Biochemist: The target is a Nitrosopumilus output domain-containing protein from Nitrososphaerota, possibly just one domain of it, and the binder is a nanobody.

Target: MRDLLKQYQCGELGYGDDRIKKALVTVTIEKILLDMGKTVYDKVIEKLNKNYNCYLTDCYENPEYLSKLLNELFGNASRSITKSIAEHLTEFETKESISRFVKVINH

Starting nanobody: QVQLVESGGGLVQAGDSLRLSCAASGRTLSILAMGWFRQAPGKERERVASILLYLGDTDYADSVKGRFTISRDNAKRTLYLQMNTLKPEDTAVYYCAALTIYRELYWGQGTQVTVSS

Co-folded model of the target and the binder:
């Protein structure tokens, strides 16, 4: 099978690549946070709303919100979280296609 | 591994409404987007409606805008297509599709919708 089929499958539902990347990043952040625990997930959602008046879906376009919030909540441990998010994303996207997001969350 | 099962098809008269359901099972947390497609005899399969699950974006074919509504039940992981003001031209097998985080596209077996004049 050739890798070109991946792009055709995304286009069949009528969404451009950037919207798919936004959705993918959002799902990945959610999965990582929930794997850490419901309490962690709820704190992050609460803080995004309180500090930035935004939702998890806004972190793709505003990755600095996520990195700042994780550092406030977890200090030094935040780096392992952002590293895990970046590593998980590379299972689905090339580093080049999501490089801005990854660069910002890992600072 | 995602499995999709459509239901709700049937025989109706022009002007009637019908709601299709698509139950997703398996690795449903990996699903990024879902949609409805249809294929009439002798025609190519066409996209009818789609939704990006986490972002909420919806998209509709021009032929169904204003008549069909795609939606999802958050609790049941079920995709719906509400079809109002049905026309004979809507007669087709309707398929549910799901796109995963691995960019894989999964299909259901389809449900027949027949609209008589």

Where is the site?

Structural biologist: It spans a target loop carrying Leu13 and Tyr15, the helical stretch from Asp17 to Glu30, and nearby Thr57, Phe92 and Glu93. Numbering is sequential along each chain, with no antibody scheme. Every structure and binding effect here, however plausible, is a prediction rather than a measurement.

Biochemist: Call the best design so far the parent. What does p.Leu29Met + p.Ser50Phe + p.Ile51Lys do to the nanobody?

Structural biologist: It is much less likely to bind, by the model, and no reliable pose emerges. In the parent's CDR2, Ser50 and the Ile51 backbone hydrogen-bond to target Tyr15, while Leu29 makes no steady contact. Phenylalanine may crowd that loop, but the mutations cannot be separated.

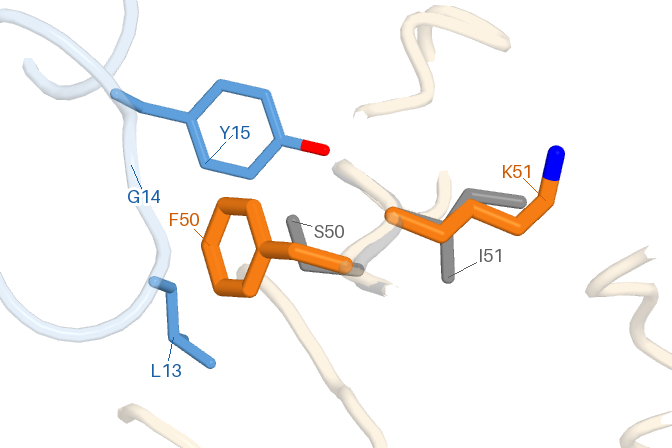
Mutations p.Ser50Phe + p.Ile51Lys overlaid on the parent's pose near target Leu13 and Tyr15, with old side chains gray, new ones orange and target residues blue. Dashes in these pictures mark polar contacts in a single prediction; the discussion ignores those that don't recur across predictions.

Biochemist: And p.Asp57Trp + p.Glu104Tyr?

Structural biologist: The modelled interface deteriorates. Tryptophan keeps the backbone hydrogen bond to target Tyr15, but merely rests against target Arg19, where Asp57 forms a salt bridge. Position 104 only grazes the target either way, so the lost charge pair is the likelier cause.

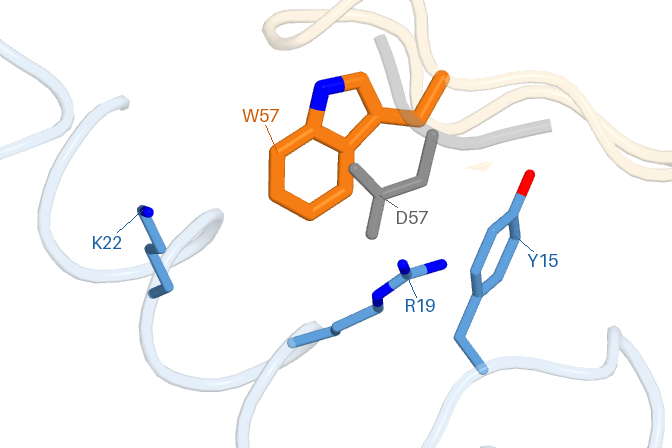
Mutation p.Asp57Trp beside target Tyr15, Arg19 and Lys22.

Biochemist: What about p.Leu55Trp + p.Glu104Asp?

Structural biologist: That is predicted to be severely damaging, leaving no dependable pose. The parent's Leu55 nestles among target Arg19, Lys22, Ala23 and Thr57, where an indole may be too large. Glu104 is peripheral.

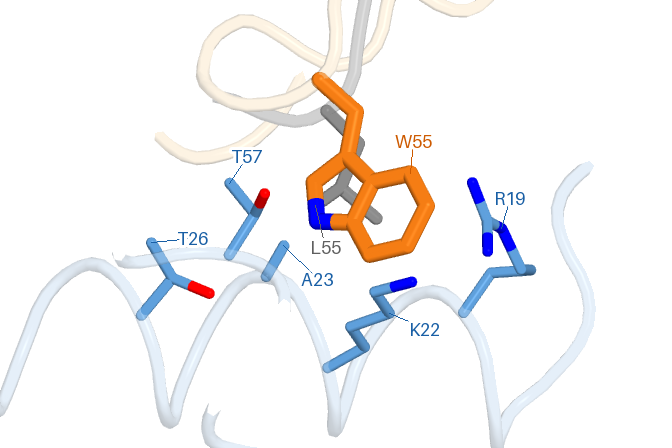
Mutation p.Leu55Trp overlaid on the parent's pose near target Arg19, Lys22, Ala23 and Thr57.

Biochemist: How does p.Ser50Val + p.Asp57Trp fare?

Structural biologist: It is computed to be highly unfavorable, and the model cannot place it confidently. Trp57 still allowed a pose when paired with Tyr104, which casts suspicion on Val50: it is branched and lacks serine's hydroxyl for bonding to the target loop.

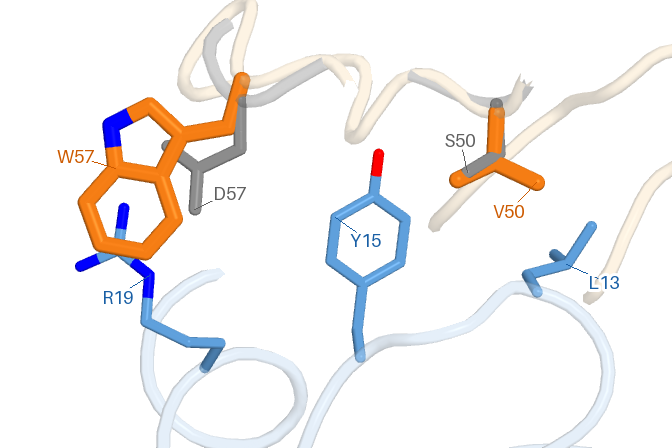
Mutations p.Ser50Val + p.Asp57Trp overlaid on the parent's pose near target Leu13, Tyr15 and Arg19.

Biochemist: And p.Leu52Met + p.Asp57Phe?

Structural biologist: This design is predicted to bind more weakly. Met52 retains leucine's contacts and also reaches target Ile20, but Phe57 cannot form the salt bridge to target Arg19. The added packing apparently does not compensate.

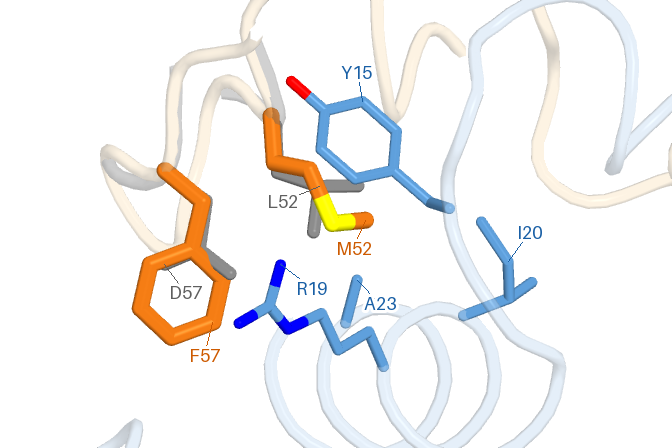
Mutations p.Leu52Met + p.Asp57Phe beside target Tyr15, Arg19 and Ile20.

Biochemist: What happens with p.Leu55Trp + p.Leu105Gln?

Structural biologist: The modelled interface deteriorates sharply, with no trustworthy pose. Gln105 replaces a CDR3 leucine lying against target Gln9 and Glu12. Still, Trp55 has now given this result with different partners, suggesting that its bulk is the problem.

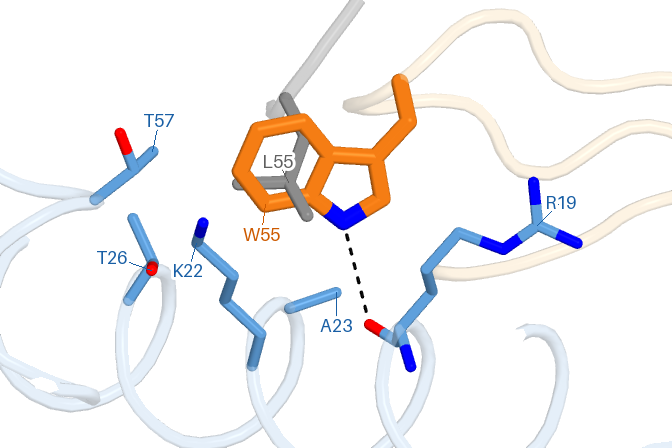
Mutation p.Leu55Trp shown with target Arg19, Lys22, Ala23 and Thr57.

Biochemist: What of p.Asp57Glu + p.Ile101Val?

Structural biologist: It is predicted to be advantageous and becomes the parent. Glu57 preserves the salt bridge to target Arg19 and the backbone bond to Tyr15. In CDR3, Val101 covers target Leu24 and Phe92, as isoleucine did. The chemistry is conserved, and the contacts do not explain the gain.

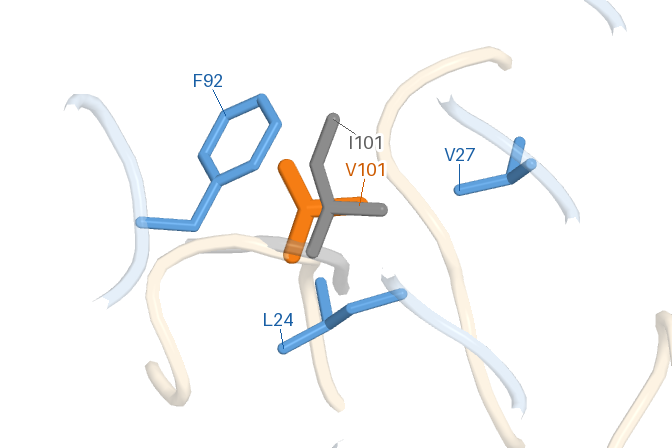
Mutation p.Ile101Val beside target Leu24, Val27 and Phe92.

Biochemist: And p.Leu32Asp + p.Tyr54Arg + p.Leu55His?

Structural biologist: By the model, it is less likely to bind, and it docks differently. The parent's Leu32, in CDR1, covers target Ala23 and Leu24, and its Tyr54 meets target Val27. Now Asp32 hydrogen-bonds to target Ser80, while Arg54 and His55 find no steady partner. Polar groups probably suit that nonpolar helix face poorly.

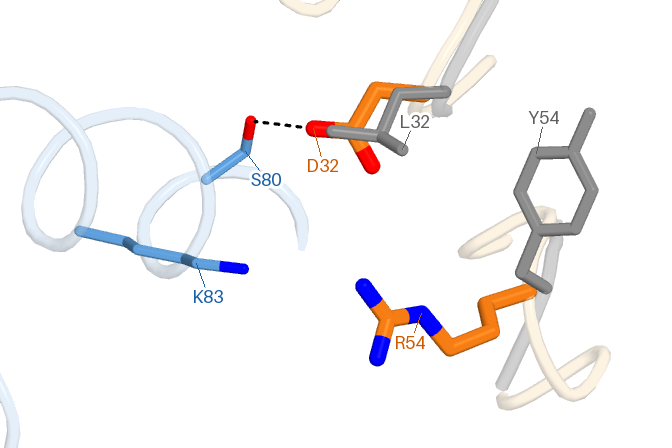
Mutations p.Leu32Asp + p.Tyr54Arg near target Ser80 and Lys83, with the parent overlaid on the new pose.

Biochemist: How about p.Glu57Leu + p.Leu105Ala?

Structural biologist: That is computed to be strongly unfavorable. Leu57 touches target Arg19 without pairing with its charge. Ala105 gives up leucine's packing on target Gln9 and Glu12, and the nanobody's Arg103 loses contact with target Lys6 and Cys10. Both mutations may contribute.

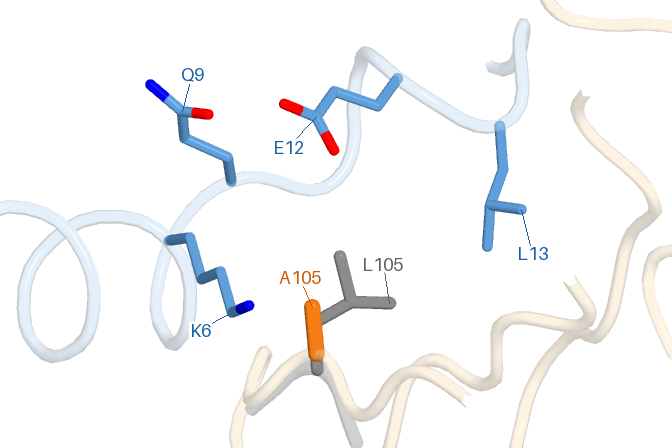
Mutation p.Leu105Ala near target Lys6, Gln9, Glu12 and Leu13.

Biochemist: What does p.Tyr102Trp + p.Arg103Leu do?

Structural biologist: It is predicted to bind far more weakly. Leu103 cannot make arginine's salt bridges to target Asp17 and Glu93. Trp102 leaves target Phe92, where tyrosine sat, and Val101 loses that contact too. CDR3 seems to give up both charge pairing and nonpolar packing.

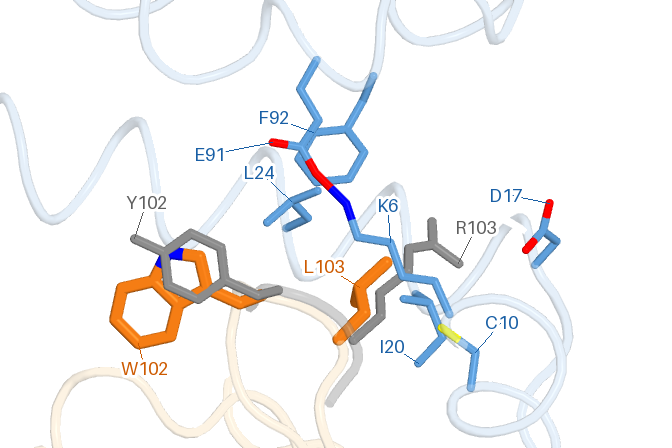
Mutations p.Tyr102Trp + p.Arg103Leu near target Cys10, Asp17, Ile20 and Phe92.

Biochemist: And p.Leu52Ile + p.Leu105Lys?

Structural biologist: The pair is predicted to be damaging. Ile52 stays against target Tyr15 and Arg19, but loses the backbone bond to Tyr15 and the contact with Ala23. Lys105 trades packing for a salt bridge to target Glu12, which may be worth little if exposed to water.

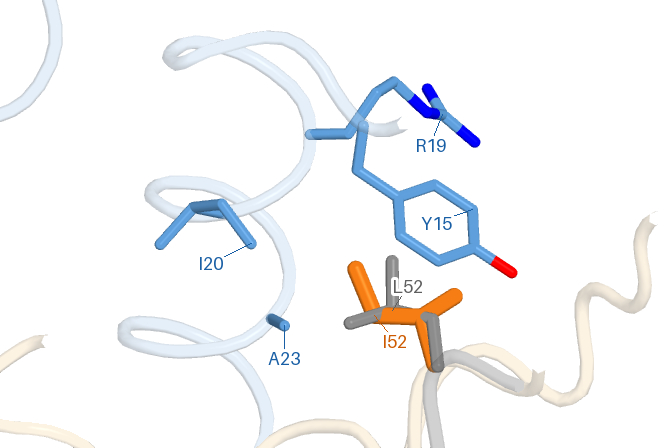
Mutation p.Leu52Ile near target Tyr15, Arg19 and Ala23.

Biochemist: What about p.Leu52Ile + p.Tyr54Val?

Structural biologist: The modelled interface improves, making this the parent. Tyr54 packed only on target Val27, whereas Val54 fits against Ala23, Thr26 and Val27, and the nanobody's Leu32 now reaches Val27 too. Ile52 packs on target Tyr15 alone, so the compact valine is the likelier contributor, though it is not tested by itself.

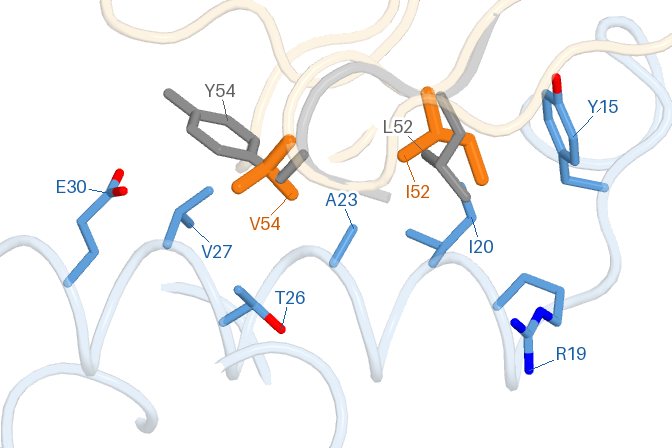
Mutations p.Leu52Ile + p.Tyr54Val beside target Tyr15, Ala23, Thr26 and Val27.

Biochemist: And p.Ile52Leu + p.Val54Gly?

Structural biologist: The model makes this one less likely to bind. Leu52 recovers the backbone bond to target Tyr15 and packing on Arg19 and Ala23, yet Gly54 only skims the helix. That suggests position 54 needs some side chain to fill the space.

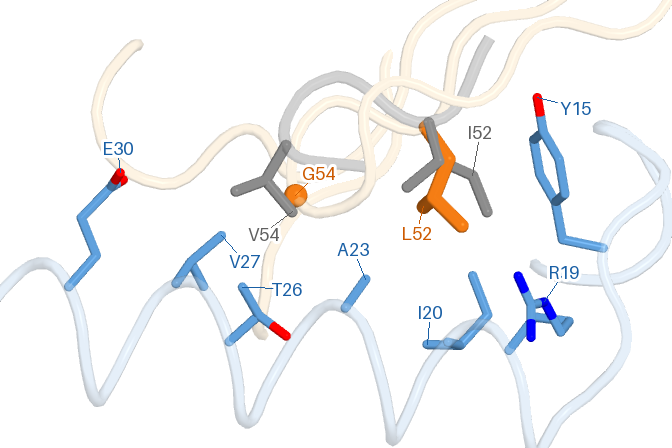
Mutations p.Ile52Leu + p.Val54Gly near target Tyr15, Ala23, Thr26 and Val27.

Biochemist: How does p.Leu29Ser + p.Leu53Pro + p.Leu105Lys turn out?

Structural biologist: It is predicted to bind more tightly and is carried forward. Positions 29 and 53 make no steady contact before or after, and Lys105 just brushes target Leu13. The hydrogen bond to the Leu13 backbone passes from Ser50 to framework Arg47, while Leu55 and Glu57 gain packing on target Arg19. Proline may stiffen CDR2, but no single mutation can take the credit.

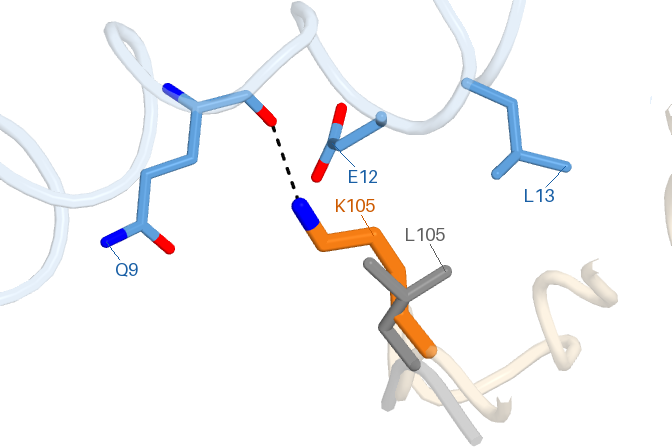
Mutation p.Leu105Lys near target Gln9, Glu12 and Leu13.

Biochemist: What of p.Ala33Met + p.Ala98Met?

Structural biologist: This is computed to be unfavorable. Both alanines are barely in contact. Met33 adds packing on target Leu13, Tyr15 and Ile20, while Met98 still hardly reaches Leu13. However, Arg47 loses its hydrogen bond to that leucine, and Ile51 and Asp59 lose theirs to Tyr15. The extra bulk may displace the target loop.

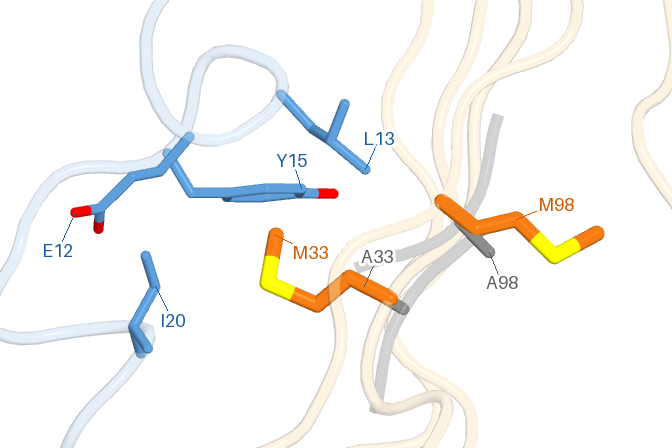
Mutations p.Ala33Met + p.Ala98Met beside target Leu13, Tyr15 and Ile20.

Biochemist: And p.Val54Phe + p.Leu55Asp?

Structural biologist: It is far less likely to bind, by the model, and yields no credible pose. Phe54 puts a ring where valine fitted the helix, and Asp55 puts a charge where leucine packed on target Ala23 and its neighbors. Tyrosine at 54 did allow a pose, so I suspect the aspartate more.

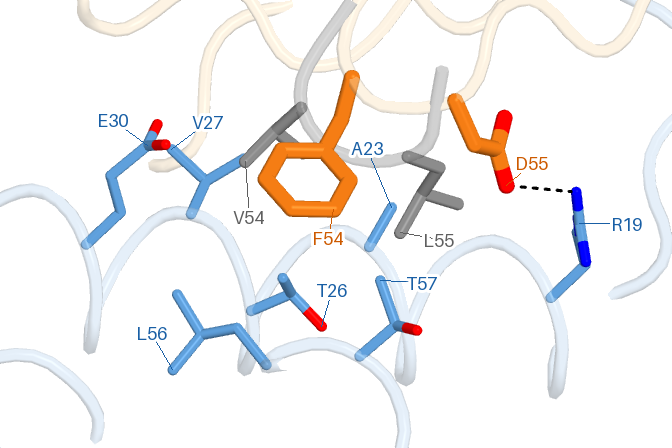
Mutations p.Val54Phe + p.Leu55Asp near target Arg19, Ala23, Val27 and Thr57.

Biochemist: Which design is best overall?

Structural biologist: The one carrying p.Leu29Ser + p.Leu52Ile + p.Leu53Pro + p.Tyr54Val + p.Asp57Glu + p.Ile101Val + p.Leu105Lys. It is predicted to bind far more tightly than the start, with a confidently modelled interface.

Final nanobody: QVQLVESGGGLVQAGDSLRLSCAASGRTSSILAMGWFRQAPGKERERVASIIPVLGETDYADSVKGRFTISRDNAKRTLYLQMNTLKPEDTAVYYCAALTVYREKYWGQGTQVTVSS

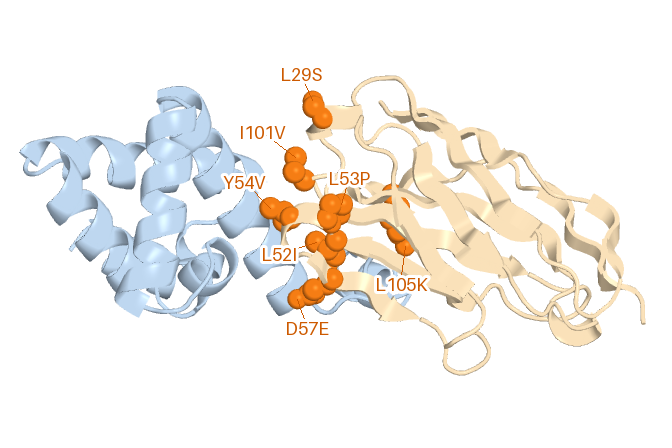
The whole final complex, with the target pale blue, the nanobody pale orange and side chains that differ from the start as orange spheres.

Biochemist: So what does this target want from a binder?

Structural biologist: The predictions favor an acidic residue at nanobody position 57, facing target Arg19, and Arg103 facing target Glu12, Asp17 and Glu93. They favor modest aliphatic side chains along the helix, namely Leu32, Val54 and Leu55, with Val101 and Tyr102 on target Phe92. The target's Leu13 and Tyr15 loop is held by hydrogen bonds from Arg47, Ser50, Asp59 and the Ile51 backbone, with Ile52 packed alongside.

Because mutations always come in groups, the cautions are inferences. The predictions argue against nonpolar replacements at 57 or 103, added bulk at 33, 50 or 55, glycine at 54, and charges on the nonpolar helix face. Extra packing does not appear to repay a lost salt bridge or lost hydrogen bonds to the loop.